Sequence changes in a nanobody at the aromatic face of a DUF6932 family protein

Trp94 is the most distinctive residue of the site studied here, a broad indole on a helix of a DUF6932 family protein from Alphaproteobacteria. Around it the target presents helical Phe91, Phe120, Phe123 and Phe124, the strand residues Tyr110, Pro111 and Phe112, and a loop carrying Tyr126 and the positively charged Arg128. The binder is a nanobody, a single antibody domain that reaches its target through three loops, CDR1 to CDR3. Both chains are numbered sequentially from their first residue. All structures are computed, and the effect of each sequence change is inferred from how a structure prediction model rates the interface, not from measurement.

Target sequence: MAIPQFNQHGLLPEGVHDCTFLEAQAFLCSNEHRSAIWARLQRFLDWAAAFPRPAAFLIDGSYVTDKPLPNDVDVIVDVTSCSTEQQKQWFAVWAEQHEFAKLTFSVDFYPFAIGLGSDFSAFFQYVRIEEALRRGIAPTVRKGILKVAR

Starting nanobody sequence: DVQLVESGGGLVQAGGSLRVSCAASGRTFIIFAMGWFRQAPGKEREFVAAITSYRGRTYYADSVKGRFTISRDSAKNTVYLQMNSLKPEDTAVYYCAATVLPGRPNVGREEQYNYWGQGTQVTVSS

Predicted starting complex, target first:
Amino acid sequence: MAIPQFNQHGLLPEGVHDCTFLEAQAFLCSNEHRSAIWARLQRFLDWAAAFPRPAAFLIDGSYVTDKPLPNDVDVIVDVTSCSTEQQKQWFAVWAEQHEFAKLTFSVDFYPFAIGLGSDFSAFFQYVRIEEALRRGIAPTVRKGILKVAR
Amino acid sequence: DVQLVESGGGLVQAGGSLRVSCAASGRTFIIFAMGWFRQAPGKEREFVAAITSYRGRTYYADSVKGRFTISRDSAKNTVYLQMNSLKPEDTAVYYCAATVLPGRPNVGREEQYNYWGQGTQVTVSS
């Protein structure tokens, strides 16, 4: 599967774009700065392997835009299909360790759970108000996100 | 899943006060924020206030700042909207909403909310 090019606004086209880890790496690591962030993301994923396996990791935020020097990576940990107890564990990990992860790996991670069979993709595709203003687009413009296979 | 039930709506005189509440049940630990929206007849639904589950950060529409207070009782999974100095233009159906979207969602955008209550009518007479 190929990741589409950024649109005229410097954002991924609307949709959840499934990709492999190698495809995401090739797409996102367009300069030395972005490659350094990718390396820290890999360490985050190694650290996260200590916790229940999620269905997917989704990559969002300014790292998945044409911004040349993003500061961090927004990572959504989809735990929808985990057991209730595993979901609680992930939410506890987030509450206790999200600051550690941000400082250590430059990763803002968040667990996410919704009803099974729900189409959650629509919820991640709105541009944040600050970003919409910076890019000169309406806040209702939708963007894409990456879903990285593990 | 998550269910939301509003209560406390009613008729109140201009300048008066009213408190509406929203009780959440089900898998409430997945909620990152709860909020209130309102819809007057013939108008689009608009944001009123929100409170995050983590650290209880609050957000308000400019039209209600200083008059409305949102608060949370985490033990009861209940969010309150205290509405003071009510005006006729506050008349609307007030909807409780919850988002499971993490991070810094646009809490003022109704599309960011995953679960909704049925609404409670607030009528402010002049």

In the starting model, CDR1 residues Phe29, Ile30 and Phe32 all lie on the target's Phe91, and Phe32 also reaches Trp94. Tyr54 of CDR2 covers Trp94 from another side. CDR3 spans the rest, from the target's Phe112 to Tyr126 and beyond. Each mutant below is compared with the template, the best design so far.

The first mutant combines Ile30Glu and Arg104Ala. In the template, Ile30 sits in CDR1 against the target's Phe91 and Ala113, while Arg104 in CDR3 lies along Arg128 and forms a salt bridge with Glu130. The double mutant's predicted binding underperforms the template by a wide margin, and the template stands. The model finds no dependable placement for either new residue. A charge set against a greasy surface and a lost salt bridge are both plausible causes, and the pair cannot be separated.

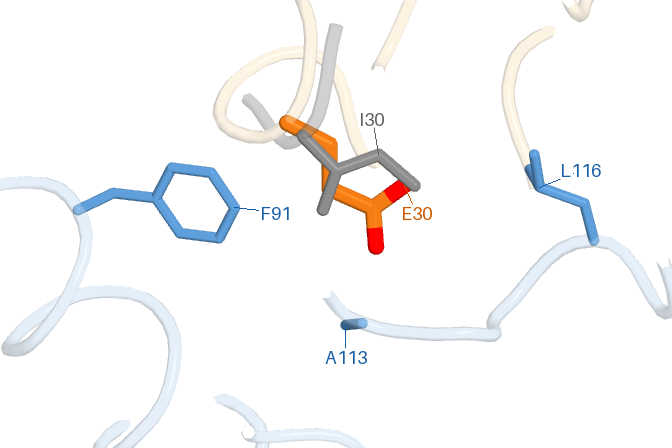
Close-up of Ile30Glu near the target's Phe91, Ala113 and Leu116, with the old side chain in gray, the new one in orange and target residues in blue. These views use one predicted model apiece and draw its polar contacts as dashes; the text counts only contacts that most of the models share.

The second mutant carries Arg27Asn and Ile30Ala, both in CDR1. Arg27 hydrogen-bonds to the target's Gln87 and to the backbone of Ile114; Ile30 makes the contacts already described. Once both changes are in the sequence, affinity is expected to be lower, so the template is kept. The nanobody shifts on the target, Asn27 only grazes Leu116, and Ala30 touches Phe91 and Leu116. Shorter side chains probably hold this edge less well.

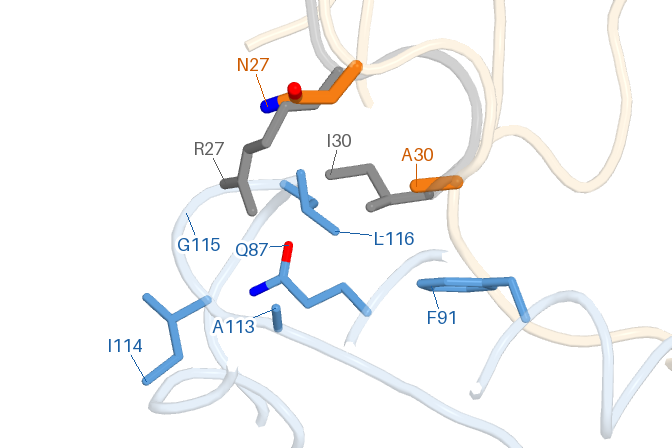
Close-up of Ile30Ala and Arg27Asn, with the target's Gln87, Phe91, Ala113, Ile114, Gly115 and Leu116.

The third mutant is Ile30Met alone, again at the contact with the target's Phe91 and Ala113. The change seems, by prediction, to do almost nothing, and the template is unchanged. Met30 keeps both contacts and adds Ile114, but Asn114 of CDR3 gives up its own contact with that residue, which may explain the balance.

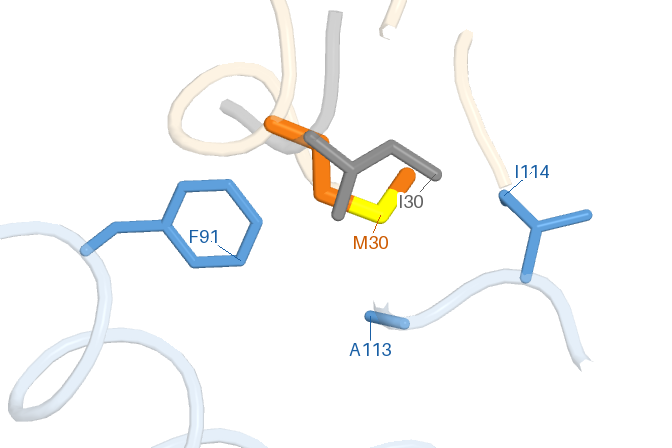
Close-up of Ile30Met, with the target's Phe91, Ala113 and Ile114.

The fourth mutant joins Tyr54Pro in CDR2 to Leu101Val and Pro102Gly in CDR3. Tyr54 packs against the target's Trp94 and His98, Leu101 against Phe123 and Phe124, and Pro102 against Tyr110 and Phe124. The triple mutant's predicted binding outperforms the template, and it becomes the new template. Pro54 now rests on Trp94 and Ala95, Val101 on Phe123, and Gly102 merely brushes Tyr110. The pose shifts and several contacts elsewhere disappear, so the listed contacts do not explain the gain, nor can it be assigned to one change.

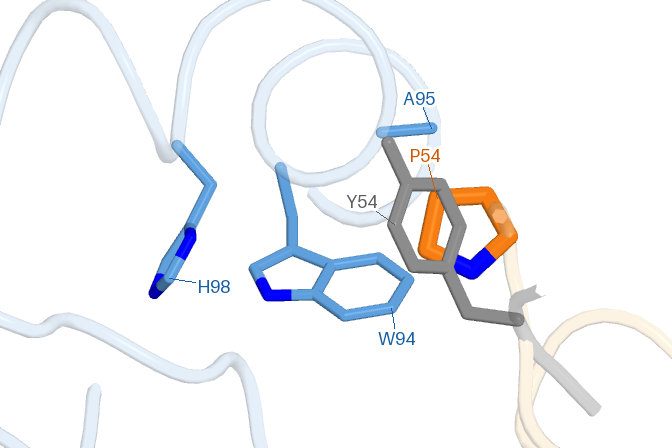
Close-up of Tyr54Pro, with the target's Trp94, Ala95 and His98.

The fifth mutant pairs Pro54Ala with Val101Leu. Pro54 lies on the target's Trp94 and Ala95, and Val101 on Phe123. Once these changes are made, affinity is predicted to be lower, and the template stays. Ala54 retains Trp94 but not Ala95, while Leu101 still meets Phe123. The smaller surface at position 54 may contribute, although the two changes are not tested apart.

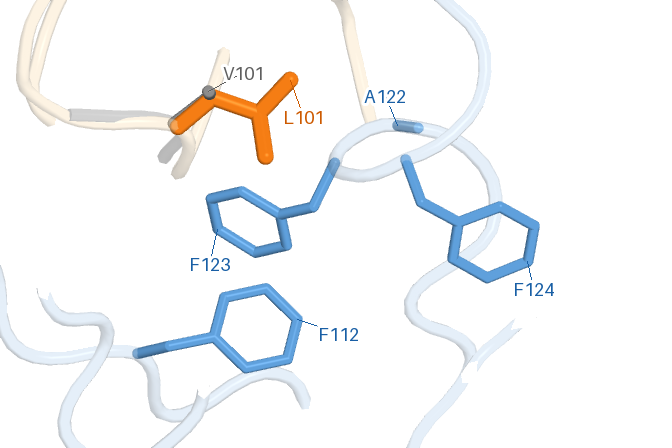
Close-up of Val101Leu, with the target's Phe112, Ala122, Phe123 and Phe124.

The sixth mutant has Arg55Lys in CDR2 and Gly102Asp in CDR3. Arg55 only skims the target's Glu99, and Gly102 only skims Tyr110. Together the changes seem to hurt predicted binding, and they are not adopted. Yet Lys55 forms a salt bridge with Glu99, and Asp102 packs against Tyr110. The contacts improve while the prediction worsens, and they offer no explanation.

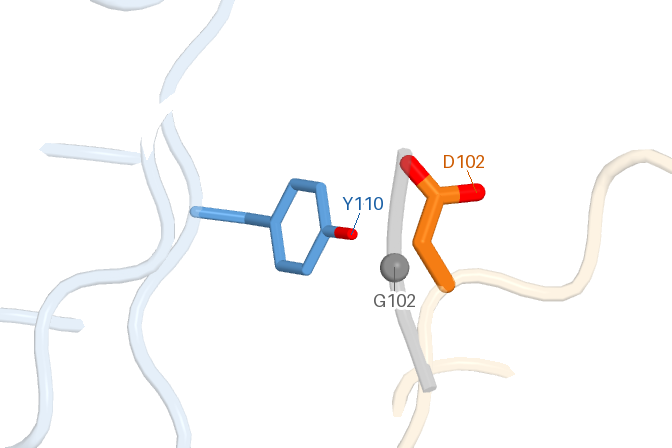
Close-up of Gly102Asp, with the target's Tyr110.

The seventh mutant combines Arg55Gly, Gly103Glu and Pro105Gly. Arg55 and Gly103 have only slight contact with the target's Glu99 and Tyr110 respectively, and Pro105 has no steady contact. The mutant's predicted binding underperforms the template, which remains in place. Gly55 touches nothing steadily, Glu103 grazes Tyr110 and Arg128, Gly105 stays free, and Val100 gains Phe112. Replacing proline with flexible glycine may loosen CDR3, but the contacts do not show this directly.

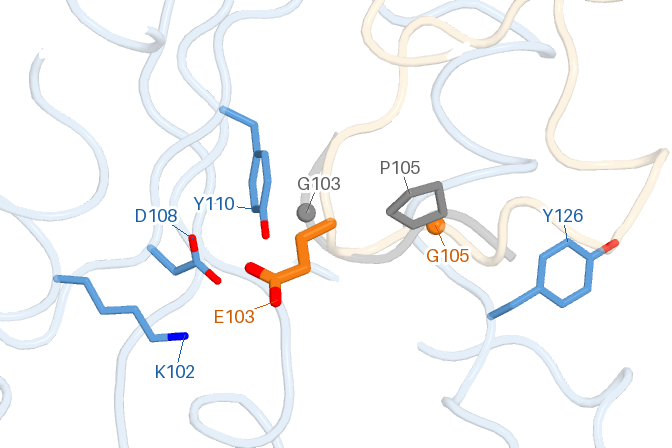
Close-up of Gly103Glu and Pro105Gly, with the target's Lys102, Asp108, Tyr110 and Tyr126.

The eighth mutant returns to Ile30Met, now in the template carrying Pro54, Val101 and Gly102. Here Ile30 touches the target's Phe91 and Ile114. Once Met30 is in this sequence, affinity is predicted to be higher, and the mutant becomes the template. Met30 spans Phe91, Ala113 and Ile114, consistent with a long, flexible, nonpolar side chain covering more of a nonpolar patch.

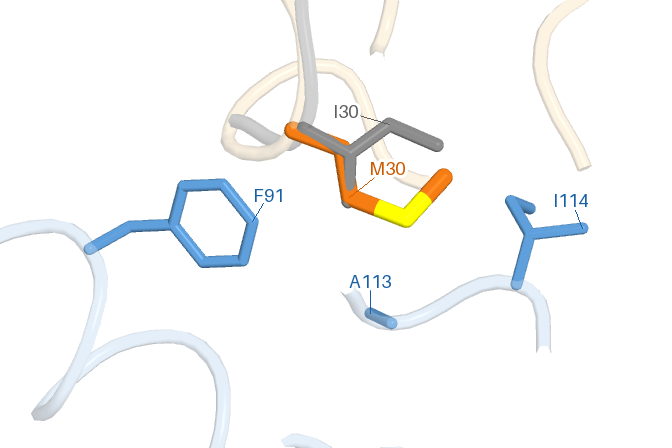
Close-up of Ile30Met in the later template, with the target's Phe91, Ala113 and Ile114.

The ninth mutant is Arg104Tyr. Arg104 lies against the target's Arg128, a pairing of like charges. The change seems to do little to predicted binding either way, and the template is retained. Tyr104 instead packs against Tyr126. Relief from the repulsion and the new aromatic contact might be expected to help, but the prediction shows no clear benefit.

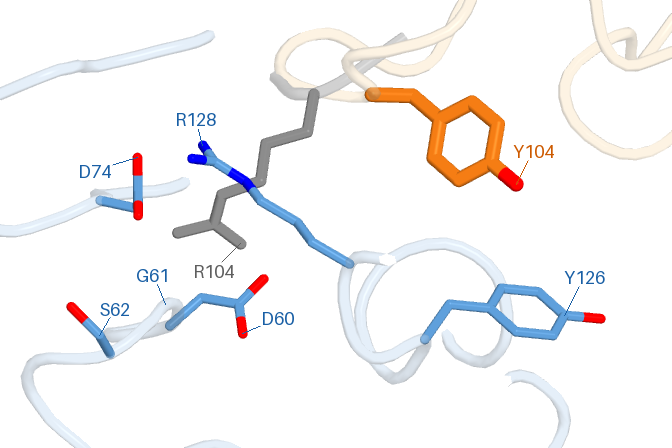
Close-up of Arg104Tyr, with the target's Asp60, Gly61, Ser62, Asp74, Tyr126 and Arg128.

The tenth mutant unites Pro54Ser, Val101Ile and Arg109Leu. Pro54 covers the target's Trp94 and Ala95, Val101 meets Phe112, Phe123 and Phe124, and Arg109 brushes Ile129. The mutant's predicted binding falls far short of the template, which is kept. Ser54 hardly reaches Trp94, Ile101 hardly reaches Phe123, and Leu109 touches nothing steadily. Phe32 also loses Tyr110 and Pro111. The broad loss of nonpolar contact fits the result, without singling out one change.

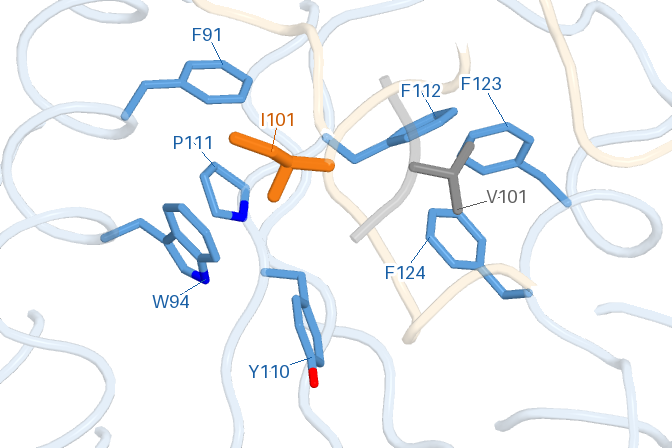
Close-up of Val101Ile, with the target's Phe91, Trp94, Tyr110, Pro111, Phe112, Phe123 and Phe124.

The eleventh mutant carries Asn106Asp and Glu110Pro in CDR3, where neither old residue has a steady target contact. Once both are present, affinity is predicted to be higher, and this mutant becomes the template. Asp106 hydrogen-bonds to the backbone of the target's Ile129 and packs against its side chain; Pro110 remains free of the target. Nearby, the backbone of Gly103 bonds to Arg128, Pro105 packs on Arg128, and Arg109 bonds to the backbone of Val127. An acidic residue beside Arg128 probably suits this loop, though Pro110 may also matter.

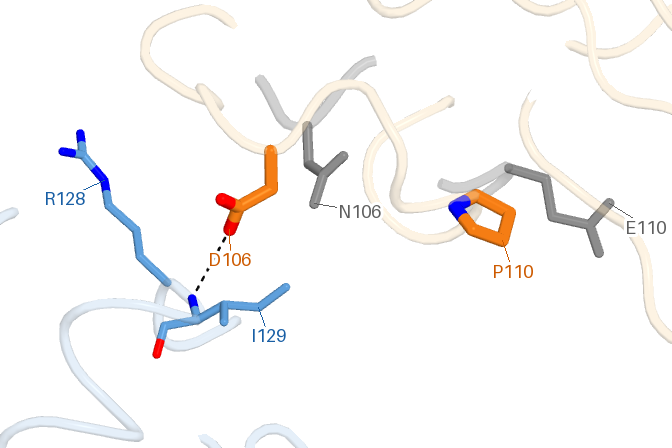
Close-up of Asn106Asp and Glu110Pro, with the target's Arg128 and Ile129.

The twelfth mutant groups Arg55Gly, Val100Ile and Glu111Tyr. Arg55 grazes the target's Glu99, Val100 grazes Phe112, Ile114 and Phe120, and Glu111 packs on Tyr126. The combination seems to hurt predicted binding, and the template holds. Ile100 packs more fully on Phe112 and Phe123, and Tyr111 keeps Tyr126, but Gly55 has no steady contact. Met30, Phe32 and Ser53 lose Ile114, Pro111 and Trp94 respectively, so local gains at CDR3 may come at the expense of the other loops.

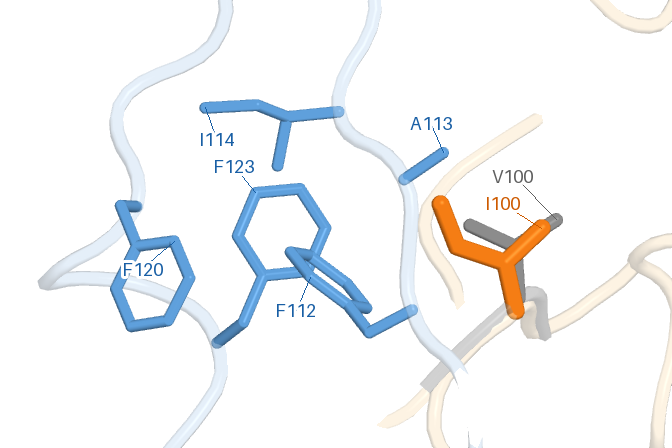
Close-up of Val100Ile, with the target's Phe112, Ala113, Ile114, Phe120 and Phe123.

The thirteenth mutant pairs Gly102Leu with Arg109Leu. Gly102 lightly touches the target's Tyr110, while Arg109 bonds to the backbone of Val127 and packs on Ile129. The mutant's predicted binding is far below the template's, which is retained. Leu102 gains Phe91, Tyr110 and Pro111, but Leu109 has no steady contact, the pose shifts, and Phe32 leaves Phe91 and Tyr110. Bulk at position 102 may displace Phe32, and leucine cannot replace arginine's hydrogen bond.

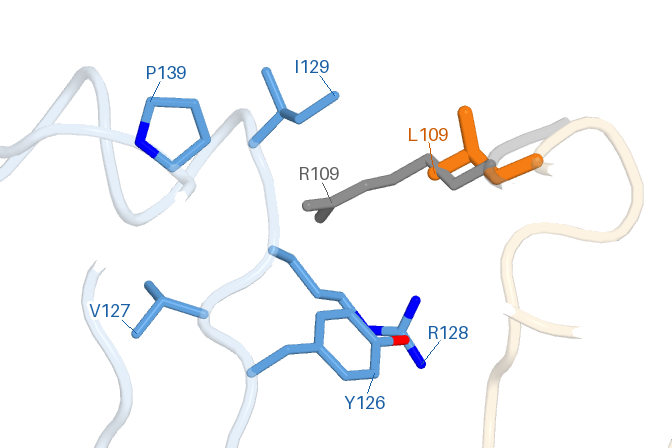
Close-up of Arg109Leu, with the target's Tyr126, Val127, Arg128, Ile129 and Pro139.

The fourteenth mutant is Asp106Ile alone, replacing the residue that bonds to the backbone of the target's Ile129. Once Ile106 is in the sequence, affinity is expected to be lower, and Asp106 stays. Ile106 makes no steady contact, and the bonds from Gly103 to Arg128 and from Arg109 to Val127 vanish as well. A nonpolar side chain cannot supply the lost hydrogen bond.

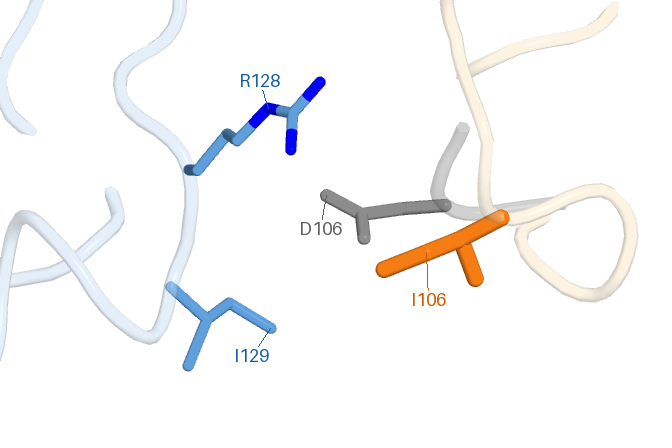
Close-up of Asp106Ile, with the target's Arg128 and Ile129.

The fifteenth mutant combines Phe29Asp, Asp106Ala and Tyr113Trp. Phe29 packs across the target's Thr84, Gln87, Lys88 and Phe91, Asp106 holds Ile129, and Tyr113 grazes Phe123. The changes together seem to hurt predicted binding, and the template is unchanged. Asp29 barely meets Lys88 and Phe91, while Ala106 and Trp113 have no steady contact. Arg104 also loses a salt bridge with Asp60. The loss of aromatic surface at position 29 is one likely factor among several.

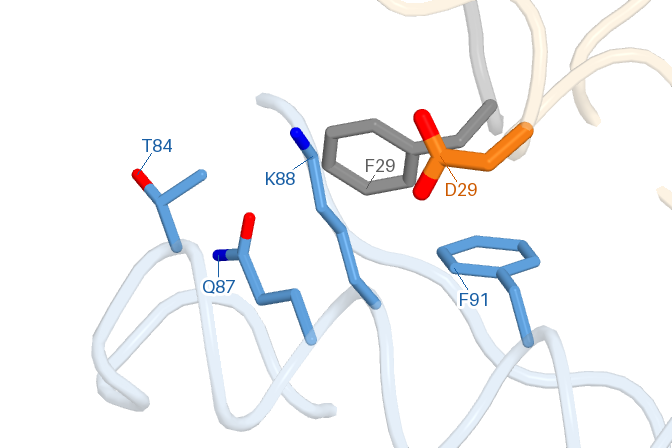
Close-up of Phe29Asp, with the target's Thr84, Gln87, Lys88 and Phe91.

The sixteenth mutant has Phe29Ser and Tyr113Val, affecting the same helix contact and the same light touch on the target's Phe123. Its predicted binding underperforms the template severely, and neither change is kept. The model gives no trustworthy position for either residue. Serine is small and polar, a poor substitute for phenylalanine's broad ring, though Tyr113Val may share the blame.

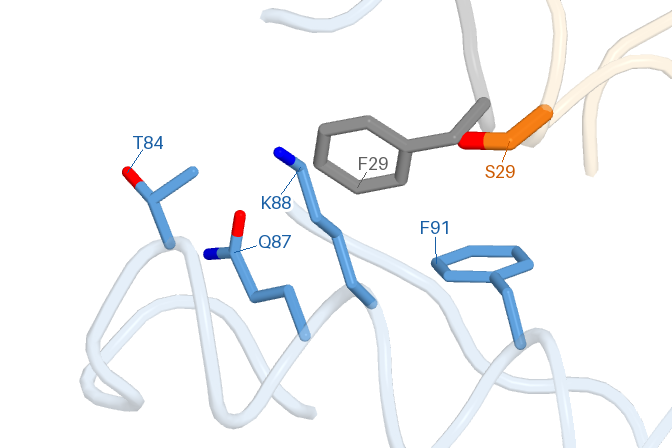
Close-up of Phe29Ser, with the target's Thr84, Gln87, Lys88 and Phe91.

The best design is therefore the eleventh mutant, predicted to bind far better than the starting nanobody. It differs by Ile30Met, Tyr54Pro, Leu101Val, Pro102Gly, Asn106Asp and Glu110Pro.

Final nanobody sequence: DVQLVESGGGLVQAGGSLRVSCAASGRTFMIFAMGWFRQAPGKEREFVAAITSPRGRTYYADSVKGRFTISRDSAKNTVYLQMNSLKPEDTAVYYCAATVVGGRPDVGRPEQYNYWGQGTQVTVSS

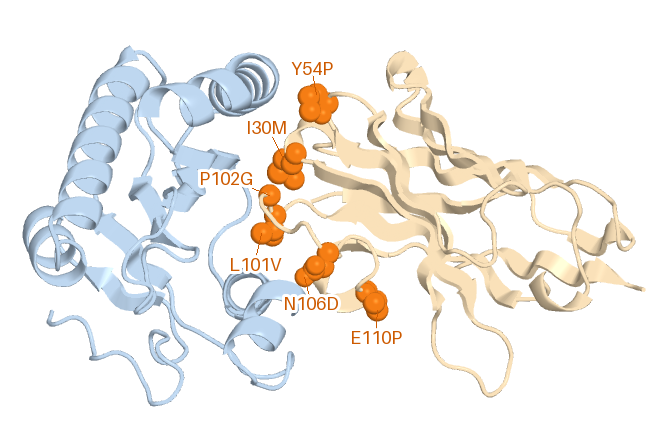
The whole final complex, with the target in pale blue, the binder in pale orange and the side chains that differ from the start as orange spheres.

Taken together, the predictions favor a binder that lays nonpolar side chains on the target's aromatic face and places polar ones at its Tyr126 to Ile129 edge. Position 29 wants a large aromatic ring over the helix around Phe91; aspartate and serine both fare worse there, though always with other changes. Position 30 wants a nonpolar side chain of some length: methionine matches isoleucine in one template and surpasses it in another, while alanine and glutamate appear only in weaker combinations. Proline at 54 suits Trp94 and Ala95 better than the combinations bringing alanine or serine. Valine at 101 and glycine at 102 belong to the favored set, and the bulkier or charged replacements tried there all come in losing combinations. Aspartate at 106 has the clearest support, since isoleucine alone weakens the prediction. Arginine at 109 is worth keeping, as leucine accompanies two large losses, whereas position 104 tolerates arginine or tyrosine. What the predictions advise against is polar or shortened side chains facing Phe91, and judging a change by its own new contacts alone, because several mutants gain a contact locally and still fare worse overall.